The target is a bacterial protein containing an ABM (antibiotic biosynthesis monooxygenase) domain. Its binding site is a helical surface that mixes small and hydrophobic residues with polar and charged ones.

Target sequence: MLIVTGYMHIDPADLAEFLGALQVLAVATRQRAGNVSYDVAVTDPAAGRLLISERWSDQSALSAHLEAPDTQAFVARWQGRMEGDIRKYDAFNERDLIKR

Starting design, an 88-residue helical minibinder: SKKEEILALLAEVMTIVKSPKDRERAFKALAQIFSKKEIEKAIDEIEEELAVKGFQKYLGISEEKARELFIEMMSDEGFLKLLEKALR

The predicted pose of the binder on its target:
């Protein structure tokens, strides 16, 4: 499994536009084969700061998403207007956080 | 403008979100961001030139593509009825 997580910064004046476009992409993305979850949250509106958290079954699923026309269009629209620090991690041995 | 931005996002839902259930989820997400009132206002005051300008600006598509998209959106009565339902 892959975990993709990190932060994005956008001009606060553009936050509603960015979040709107990103939430539309998120709804479409959650229906893609191999997407386990796709979530975005504004963590600091005044700074234009958002958290993104994604889980993907494998690299093939993530790669297909990154190459999809809607993802590419979103990236092209926001290129140069967004700063991101988003990391990918291989995840193993999934288990409940709390055991008895 | 806010109206142009909203109309462009609704058109994007039509193009990349396929199932009615997922479209309803997308409409509700947009309503939390822009409010139900502003989305309803954008639809009530929709005009072809307003929508075409918004599609060109916010979706980065040609005028020809924007006009085709406007016609498609306004011709899809199921899509528009689903939007109205989601905003109730």
């Amino acid at each position: 499994m892959l975990i993709v997580t990190g932060y994005m910064h956008i001009d606060p004046a553009d936050l509603a536009e960015f979040l709107g476009a990103l939430q539309v992409l998120a709804v479409a993305t959650r229906q893609r084969a191999g997407n386990v979850s796709y979530d975005v949250a504004v963590t600091d509106p005044a700074a234009g700061r958002l958290l993104i958290s994604e889980r993907w079954s494998d690299q093939s699923a993530l790669s297909a998403h990154l190459e999809a026309p809607d993802t590419q269009a979103f990236v092209a629209r926001w290129q140069g207007r967004m700063e991101g620090d988003i990391r990918k991690y291989d995840a193993f041995n999934e288990r409940d956080l709390i055991k008895r | 403008s806010k109206k142009e931005e909203i109309l462009a996002l609704l058109a994007e839902v039509m193009t990349i979100v396929k199932s009615p259930k997922d479209r309803e989820r997308a409409f509700k997400a947009l309503a939390q961001i822009f409010s139900k009132k502003e989305i309803e206002k954008a639809i009530d005051e929709i005009e072809e030139e307003l929508a075409v300008k918004g599609f060109q600006k916010y979706l980065g598509i040609s005028e020809e593509k924007a006009r085709e998209l406007f016609i498609e959106m306004m011709s899809d009565e199921g899509f528009l009825k689903l939007l109205e339902k989601a905003l109730r």

The site comprises target Ala16, Glu17, Leu19, Gly20, Ala21, Gln23, Val24, Val27, Ala28, Arg30 and Gln31, together with Asp70 and Arg77. All structures described here, and every gain, loss or lack of effect, are estimated by computation rather than measured. Each candidate is made from the working design, the best so far, and compared with it. Changes carry forward only when the candidate ranks higher.

## Candidate 1: V17G

With V17G, the binder is predicted to bind more weakly than the starting design. Binder Val17 lies in the loop after helix 1 and rests against target Val27. Glycine removes that side chain and makes the backbone more flexible, either of which could explain why the candidate cannot be placed reliably on the target.

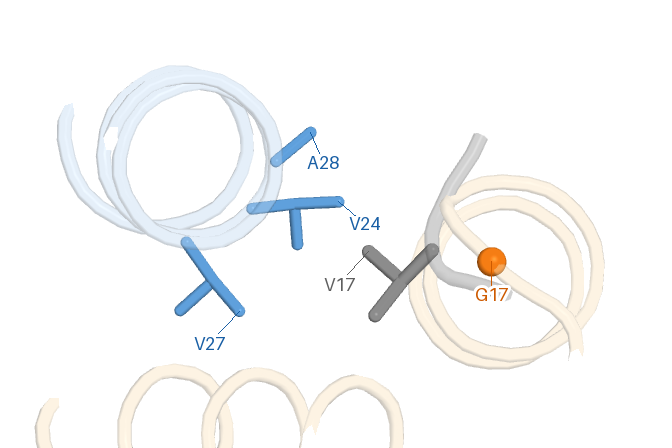
V17G laid onto the working design's pose near target Val24, Val27 and Ala28, with the old residue in gray, the new in orange and the target's in blue. In every panel, a dashed line is a polar contact in that particular model; the text goes by what most predictions agree on, which may be fewer bonds.

## Candidate 2: V17R and F34A

The pair V17R and F34A ranks lower. In the working design, these loop residues make hydrophobic contacts, Val17 with target Val27 and Phe34 with target Ala16. Arginine brings a charge to the first spot, and alanine strips the ring from the second. No dependable binding arrangement emerges, and the loss cannot be assigned to either change.

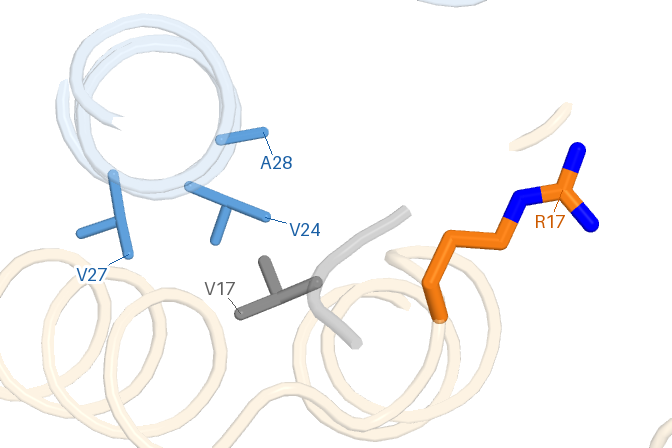
V17R overlaid on the working design's pose, with target Val24, Val27 and Ala28.

## Candidate 3: D22L and L59K

A design carrying D22L and L59K is expected to be a weaker binder. Binder Asp22, in helix 2, touches target Val27 and hydrogen-bonds to target Gln31, a bond that a leucine side chain cannot make. Binder Leu59, in helix 4, grazes target Arg77, where lysine could meet charge repulsion. Either may matter, but the modelled complex is too uncertain to tell.

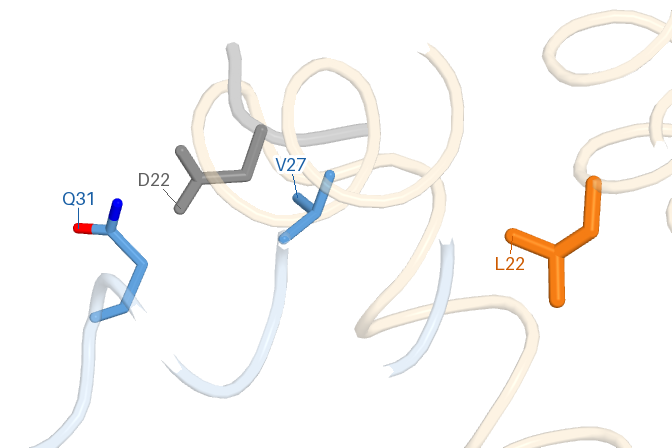
D22L superimposed on the working design's pose, beside target Val27 and Gln31.

## Candidate 4: F34W

F34W is predicted to weaken binding. Tryptophan keeps an aromatic ring where binder Phe34 meets target Ala16, but it is bulkier and differently shaped. The candidate has no well-defined position on the target, so a poor fit of the larger ring is only an inference.

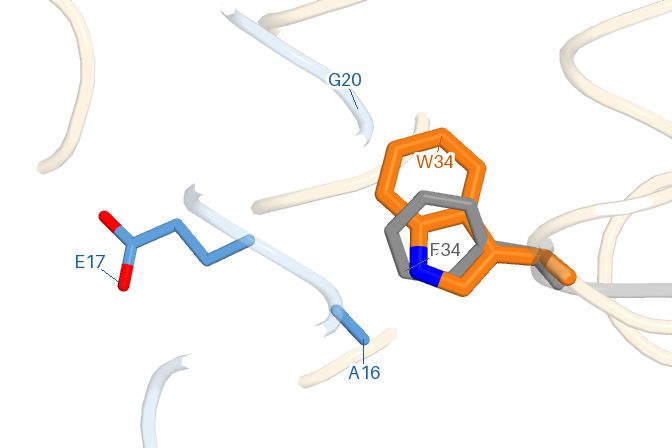
F34W laid onto the working design's pose, with target Ala16, Glu17 and Gly20.

## Candidate 5: I33V

The I33V candidate ranks lower. Binder Ile33, at the end of helix 2, sits against target Ala16 and Leu19. Valine is similarly branched and hydrophobic but one carbon smaller, so it may fall short of this patch. Its own contacts cannot be read with confidence.

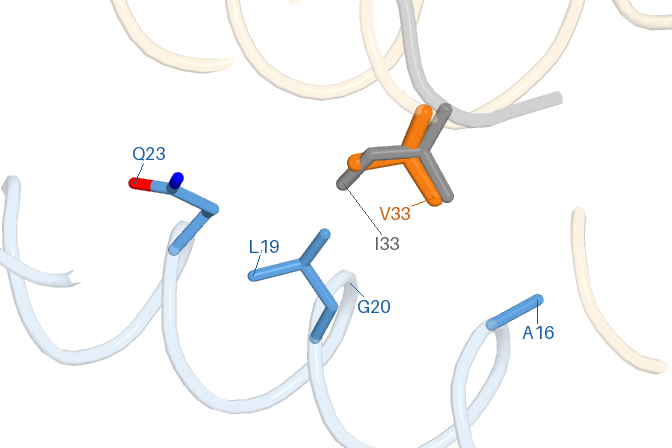
I33V with target Ala16, Leu19, Gly20 and Gln23.

## Candidate 6: I33L

I33L is expected to give a weaker binder. Leucine matches isoleucine in size but branches farther from the backbone, and with it the binder's placement becomes uncertain. Taken with the valine result, this suggests that packing on target Ala16 and Leu19 depends on shape as well as hydrophobicity.

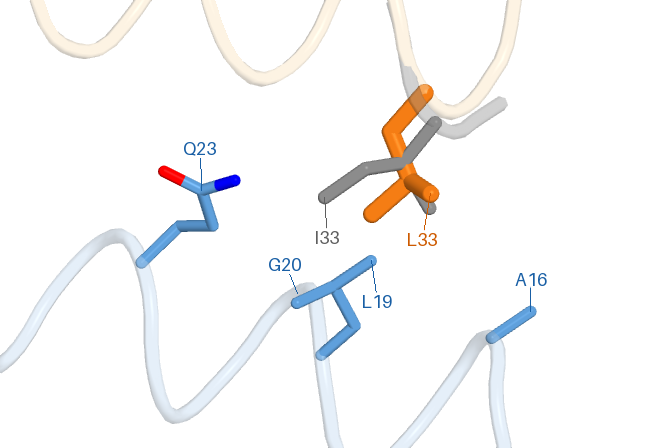
I33L beside target Ala16, Leu19, Gly20 and Gln23.

## Candidate 7: F34H

With F34H, the design is predicted to bind more weakly. Histidine offers a smaller, more polar ring than binder Phe34 and probably covers the methyl group of target Ala16 less well. There is no trustworthy complex in which to check this.

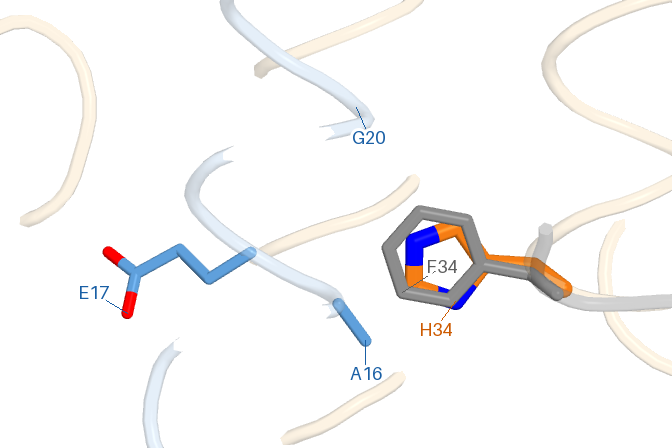
F34H near target Ala16, Glu17 and Gly20.

## Candidate 8: I33R

I33R ranks below the working design. It puts a long, charged side chain where binder Ile33 meets the nonpolar target residues Ala16 and Leu19, and the bound arrangement is left unresolved. Like valine and leucine, arginine presumably fails to reproduce the fit of isoleucine.

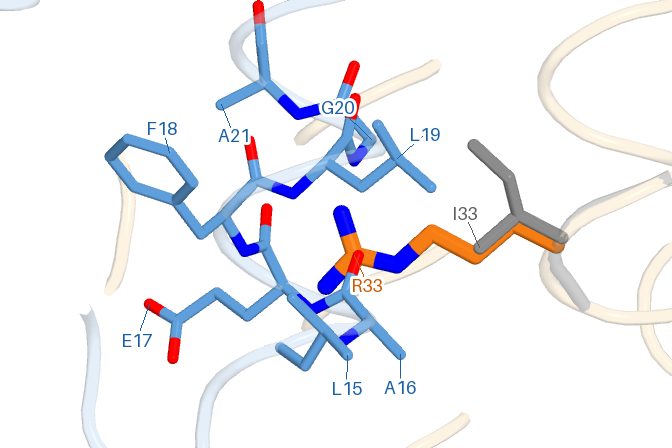
I33R overlaid on the working design's pose, with target residues Leu15 through Ala21.

## Candidate 9: K3R

K3R leaves predicted binding about the same. Neither lysine nor arginine at this helix 1 position stays in contact with the target, and the charge is conserved. Elsewhere, binder Val17 gains contact with target Ala28, while binder Glu5 loses a hydrogen bond to the backbone of target Glu17. The change is not kept.

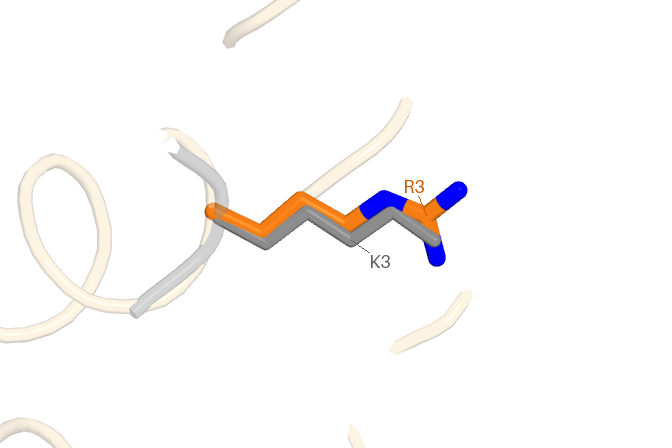
K3R, with no target residue near enough to be drawn.

## Candidate 10: E12M

The E12M candidate is expected to be a weaker binder. Binder Glu12, in helix 1, lies against target Val24 and forms a salt bridge with target Arg77. Methionine could supply nonpolar contact but cannot pair with the charge. That is a plausible cause, although the candidate's position on the target is unclear.

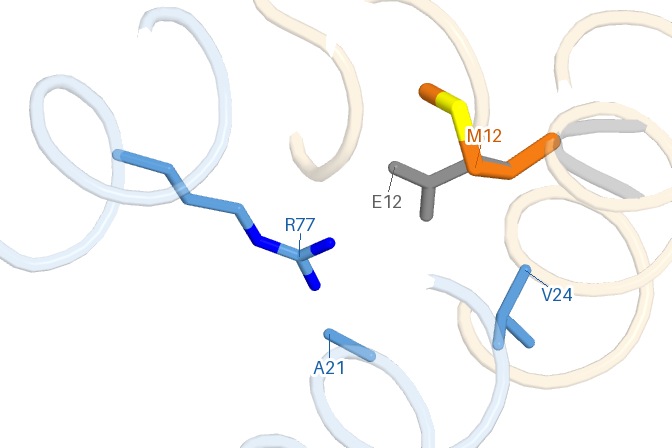
E12M superimposed on the working design's pose, with target Ala21, Val24 and Arg77.

## Candidate 11: L30A

With L30A, the binder is predicted to bind more weakly. Leu30, in binder helix 2, covers target Gly20 and Val24. Because glycine has no side chain, close packing there relies on bulk from the binder. Alanine probably leaves a gap, though no reliable structure confirms it.

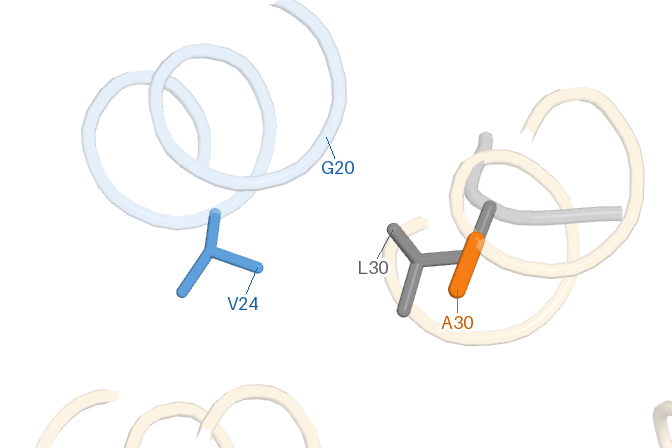
L30A facing target Gly20 and Val24.

## Candidate 12: Y58A

The Y58A candidate is predicted to bind far more tightly. Binder Tyr58, in helix 4, leans on target Glu17, and its backbone hydrogen-bonds to target Arg77. Ala58 only brushes Arg77, and binder Glu5 also loses its hydrogen bond to the backbone of target Glu17.

These lost contacts do not explain the gain. One possibility is that the bulky ring hinders the seating of the rest of the interface. This candidate replaces the starting sequence as the working design.

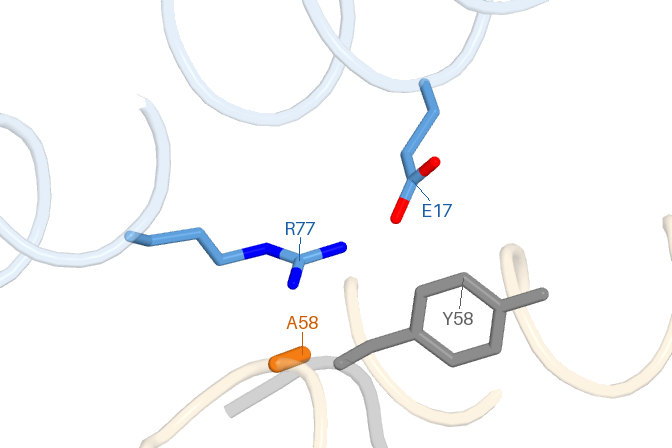
Y58A with target Glu17 and Arg77.

## Candidate 13: A8V and F34Y

Together, A8V and F34Y rank higher. Binder Ala8, in helix 1, has no lasting target contact, whereas Val8 lightly touches target Arg77. Binder Tyr34 keeps the packing on target Ala16 and adds a hydrogen bond to the backbone of target Glu17. Tyrosine preserves the phenylalanine ring while adding a hydroxyl, which may suit this spot, but neither change is tested alone. Both are carried forward.

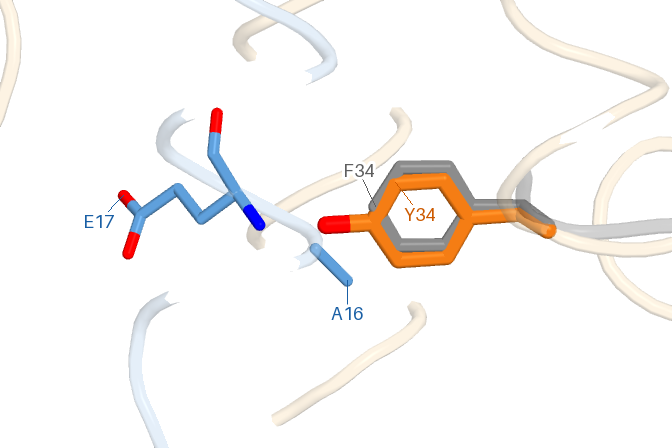
F34Y beside target Ala16 and Glu17.

## Candidate 14: R25E

R25E is expected to make a stronger binder. Arg25, in binder helix 2, makes only glancing contact with target Val27 and Gln31. Glu25 settles against Val27 and forms a salt bridge with target Arg30. The gain likely comes from putting a complementary charge near that arginine, along with the closer packing. The change joins the working design.

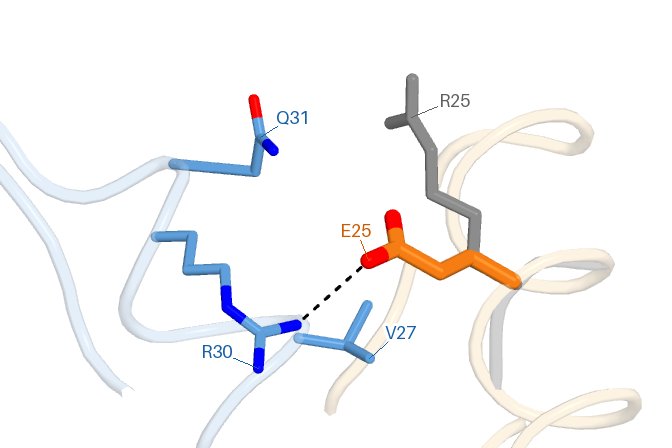
R25E with target Val27, Arg30 and Gln31.

## Candidate 15: A26M

A26M ranks far lower. Binder Ala26, in helix 2, already reaches target Val27 with only a methyl group, which implies that the helices lie close together here. Methionine is probably too long for the space, and the candidate finds no convincing placement on the target.

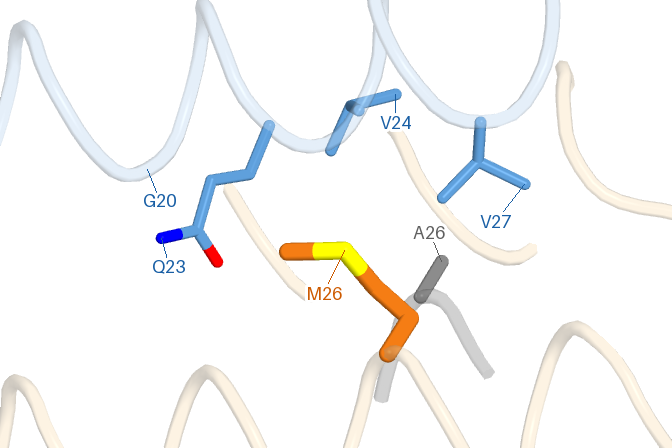
A26M among target Gly20, Gln23, Val24 and Val27.

## Candidate 16: V8E and A29S

With V8E and A29S, the design is predicted to bind far more weakly. Binder Glu8 turns valine's faint contact with target Arg77 into a salt bridge, but it also sits near the negative charge of target Glu17. In binder helix 2, Ser29 skims target Gln23 much as alanine does. Repulsion may outweigh the new bridge, and serine is less favorable in a helix, but their effects are not separated.

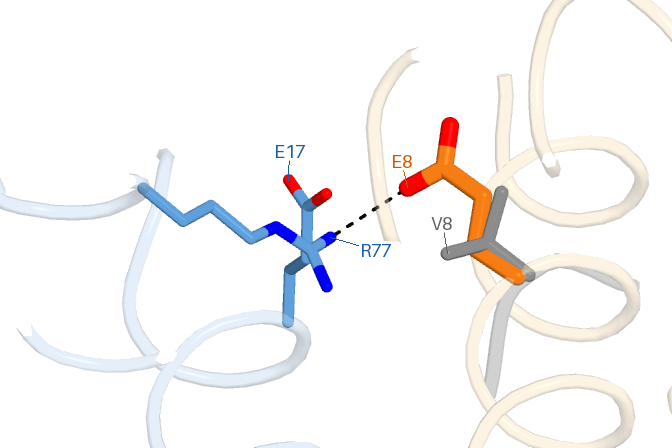
V8E near target Glu17 and Arg77.

## Candidate 17: E12H and E25R

The combination of E12H and E25R is expected to be a much weaker binder. It removes the negative charges through which binder Glu12 pairs with target Arg77 and binder Glu25 with target Arg30, and no clear binding mode remains. E25R undoes the gain of candidate 14, so it likely contributes; the share due to histidine is uncertain.

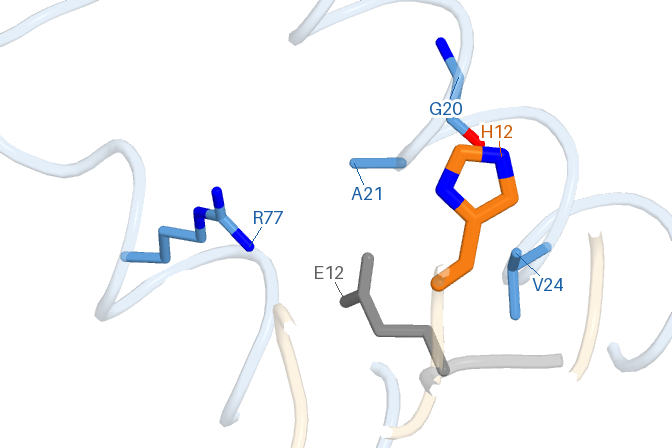
E12H with target Gly20, Ala21, Val24 and Arg77.

## Candidate 18: L9Q

L9Q ranks about level with the working design. In binder helix 1, Gln9 retains leucine's packing on target Gly20 and Ala21 and adds a hydrogen bond to the backbone of target Glu17. Binder Ile16 also gains contact with target Leu25. However, binder Glu12 loses its salt bridge to target Arg77, and binder Tyr34 its hydrogen bond to target Glu17. The gains and losses appear to cancel, and Leu9 stays.

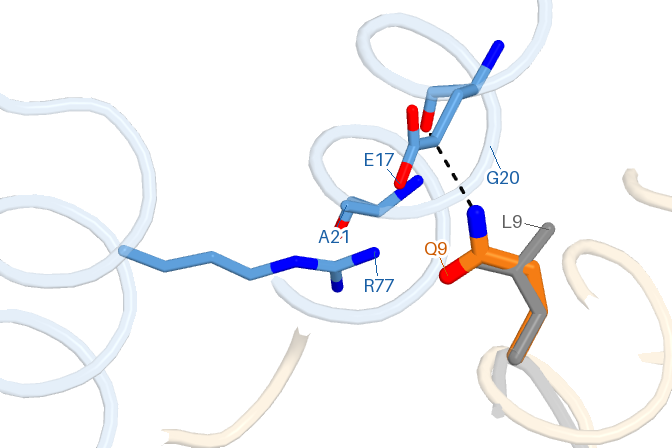
L9Q beside target Glu17, Gly20, Ala21 and Arg77.

## Candidate 19: L9M and A29Y

The candidate with L9M and A29Y is predicted to bind more weakly. Binder Met9 keeps leucine's contact with target Gly20 but trades target Ala21 for Glu17. Binder Tyr29 lies against target Gln23 and Val27, where alanine scarcely reaches Gln23. The shift away from Ala21 or crowding by the ring could be responsible, but the contacts do not settle it.

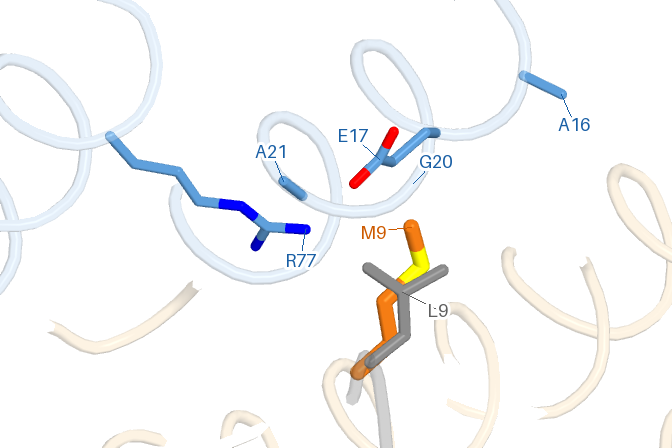
L9M with target Ala16, Glu17, Gly20, Ala21 and Arg77.

## The resulting design

The best design overall is candidate 14, which carries A8V, R25E, F34Y and Y58A. It ranks far higher than the starting design, and its interface is predicted with confidence.

Final sequence: SKKEEILVLLAEVMTIVKSPKDREEAFKALAQIYSKKEIEKAIDEIEEELAVKGFQKALGISEEKARELFIEMMSDEGFLKLLEKALR

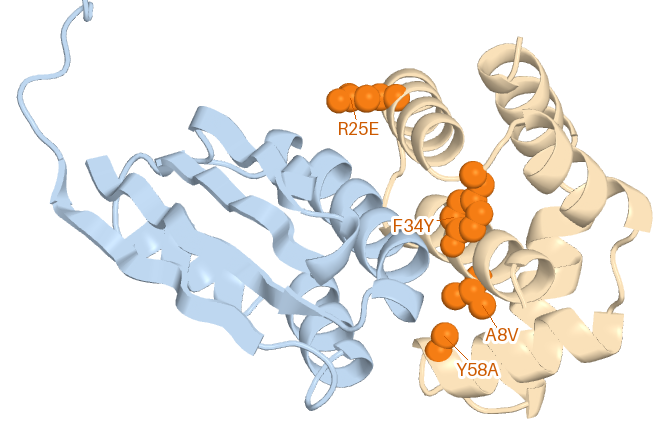
The whole final complex, with the target in pale blue, the binder in pale orange and the side chains that differ from the start as orange spheres.

## What the target wants from a binder

The predictions favor a closely fitted hydrophobic face built from binder helices 1 and 2. From helix 1, Leu9 covers target Gly20 and Ala21, Val13 meets target Val24, and Ile16 reaches target Ala28 and Asp70. Binder Val17 and a small Ala26 lie against target Val27, Leu30 supplies bulk over target Gly20 and Val24, and isoleucine is preferred at binder position 33, opposite target Ala16 and Leu19. Binder position 34 appears to suit phenylalanine or tyrosine, the latter favored in combination with Val8.

Around this face, the predictions favor glutamates at binder positions 12 and 25, opposite target Arg77 and Arg30, and strongly prefer alanine to tyrosine at position 58. Glutamine is tolerated at position 9. They argue against trimming binder positions 17 or 30, reshaping position 33, placing tryptophan or histidine at position 34, or adding bulk at position 26. A further negative charge near target Glu17 may also be best avoided, even where it offers a salt bridge.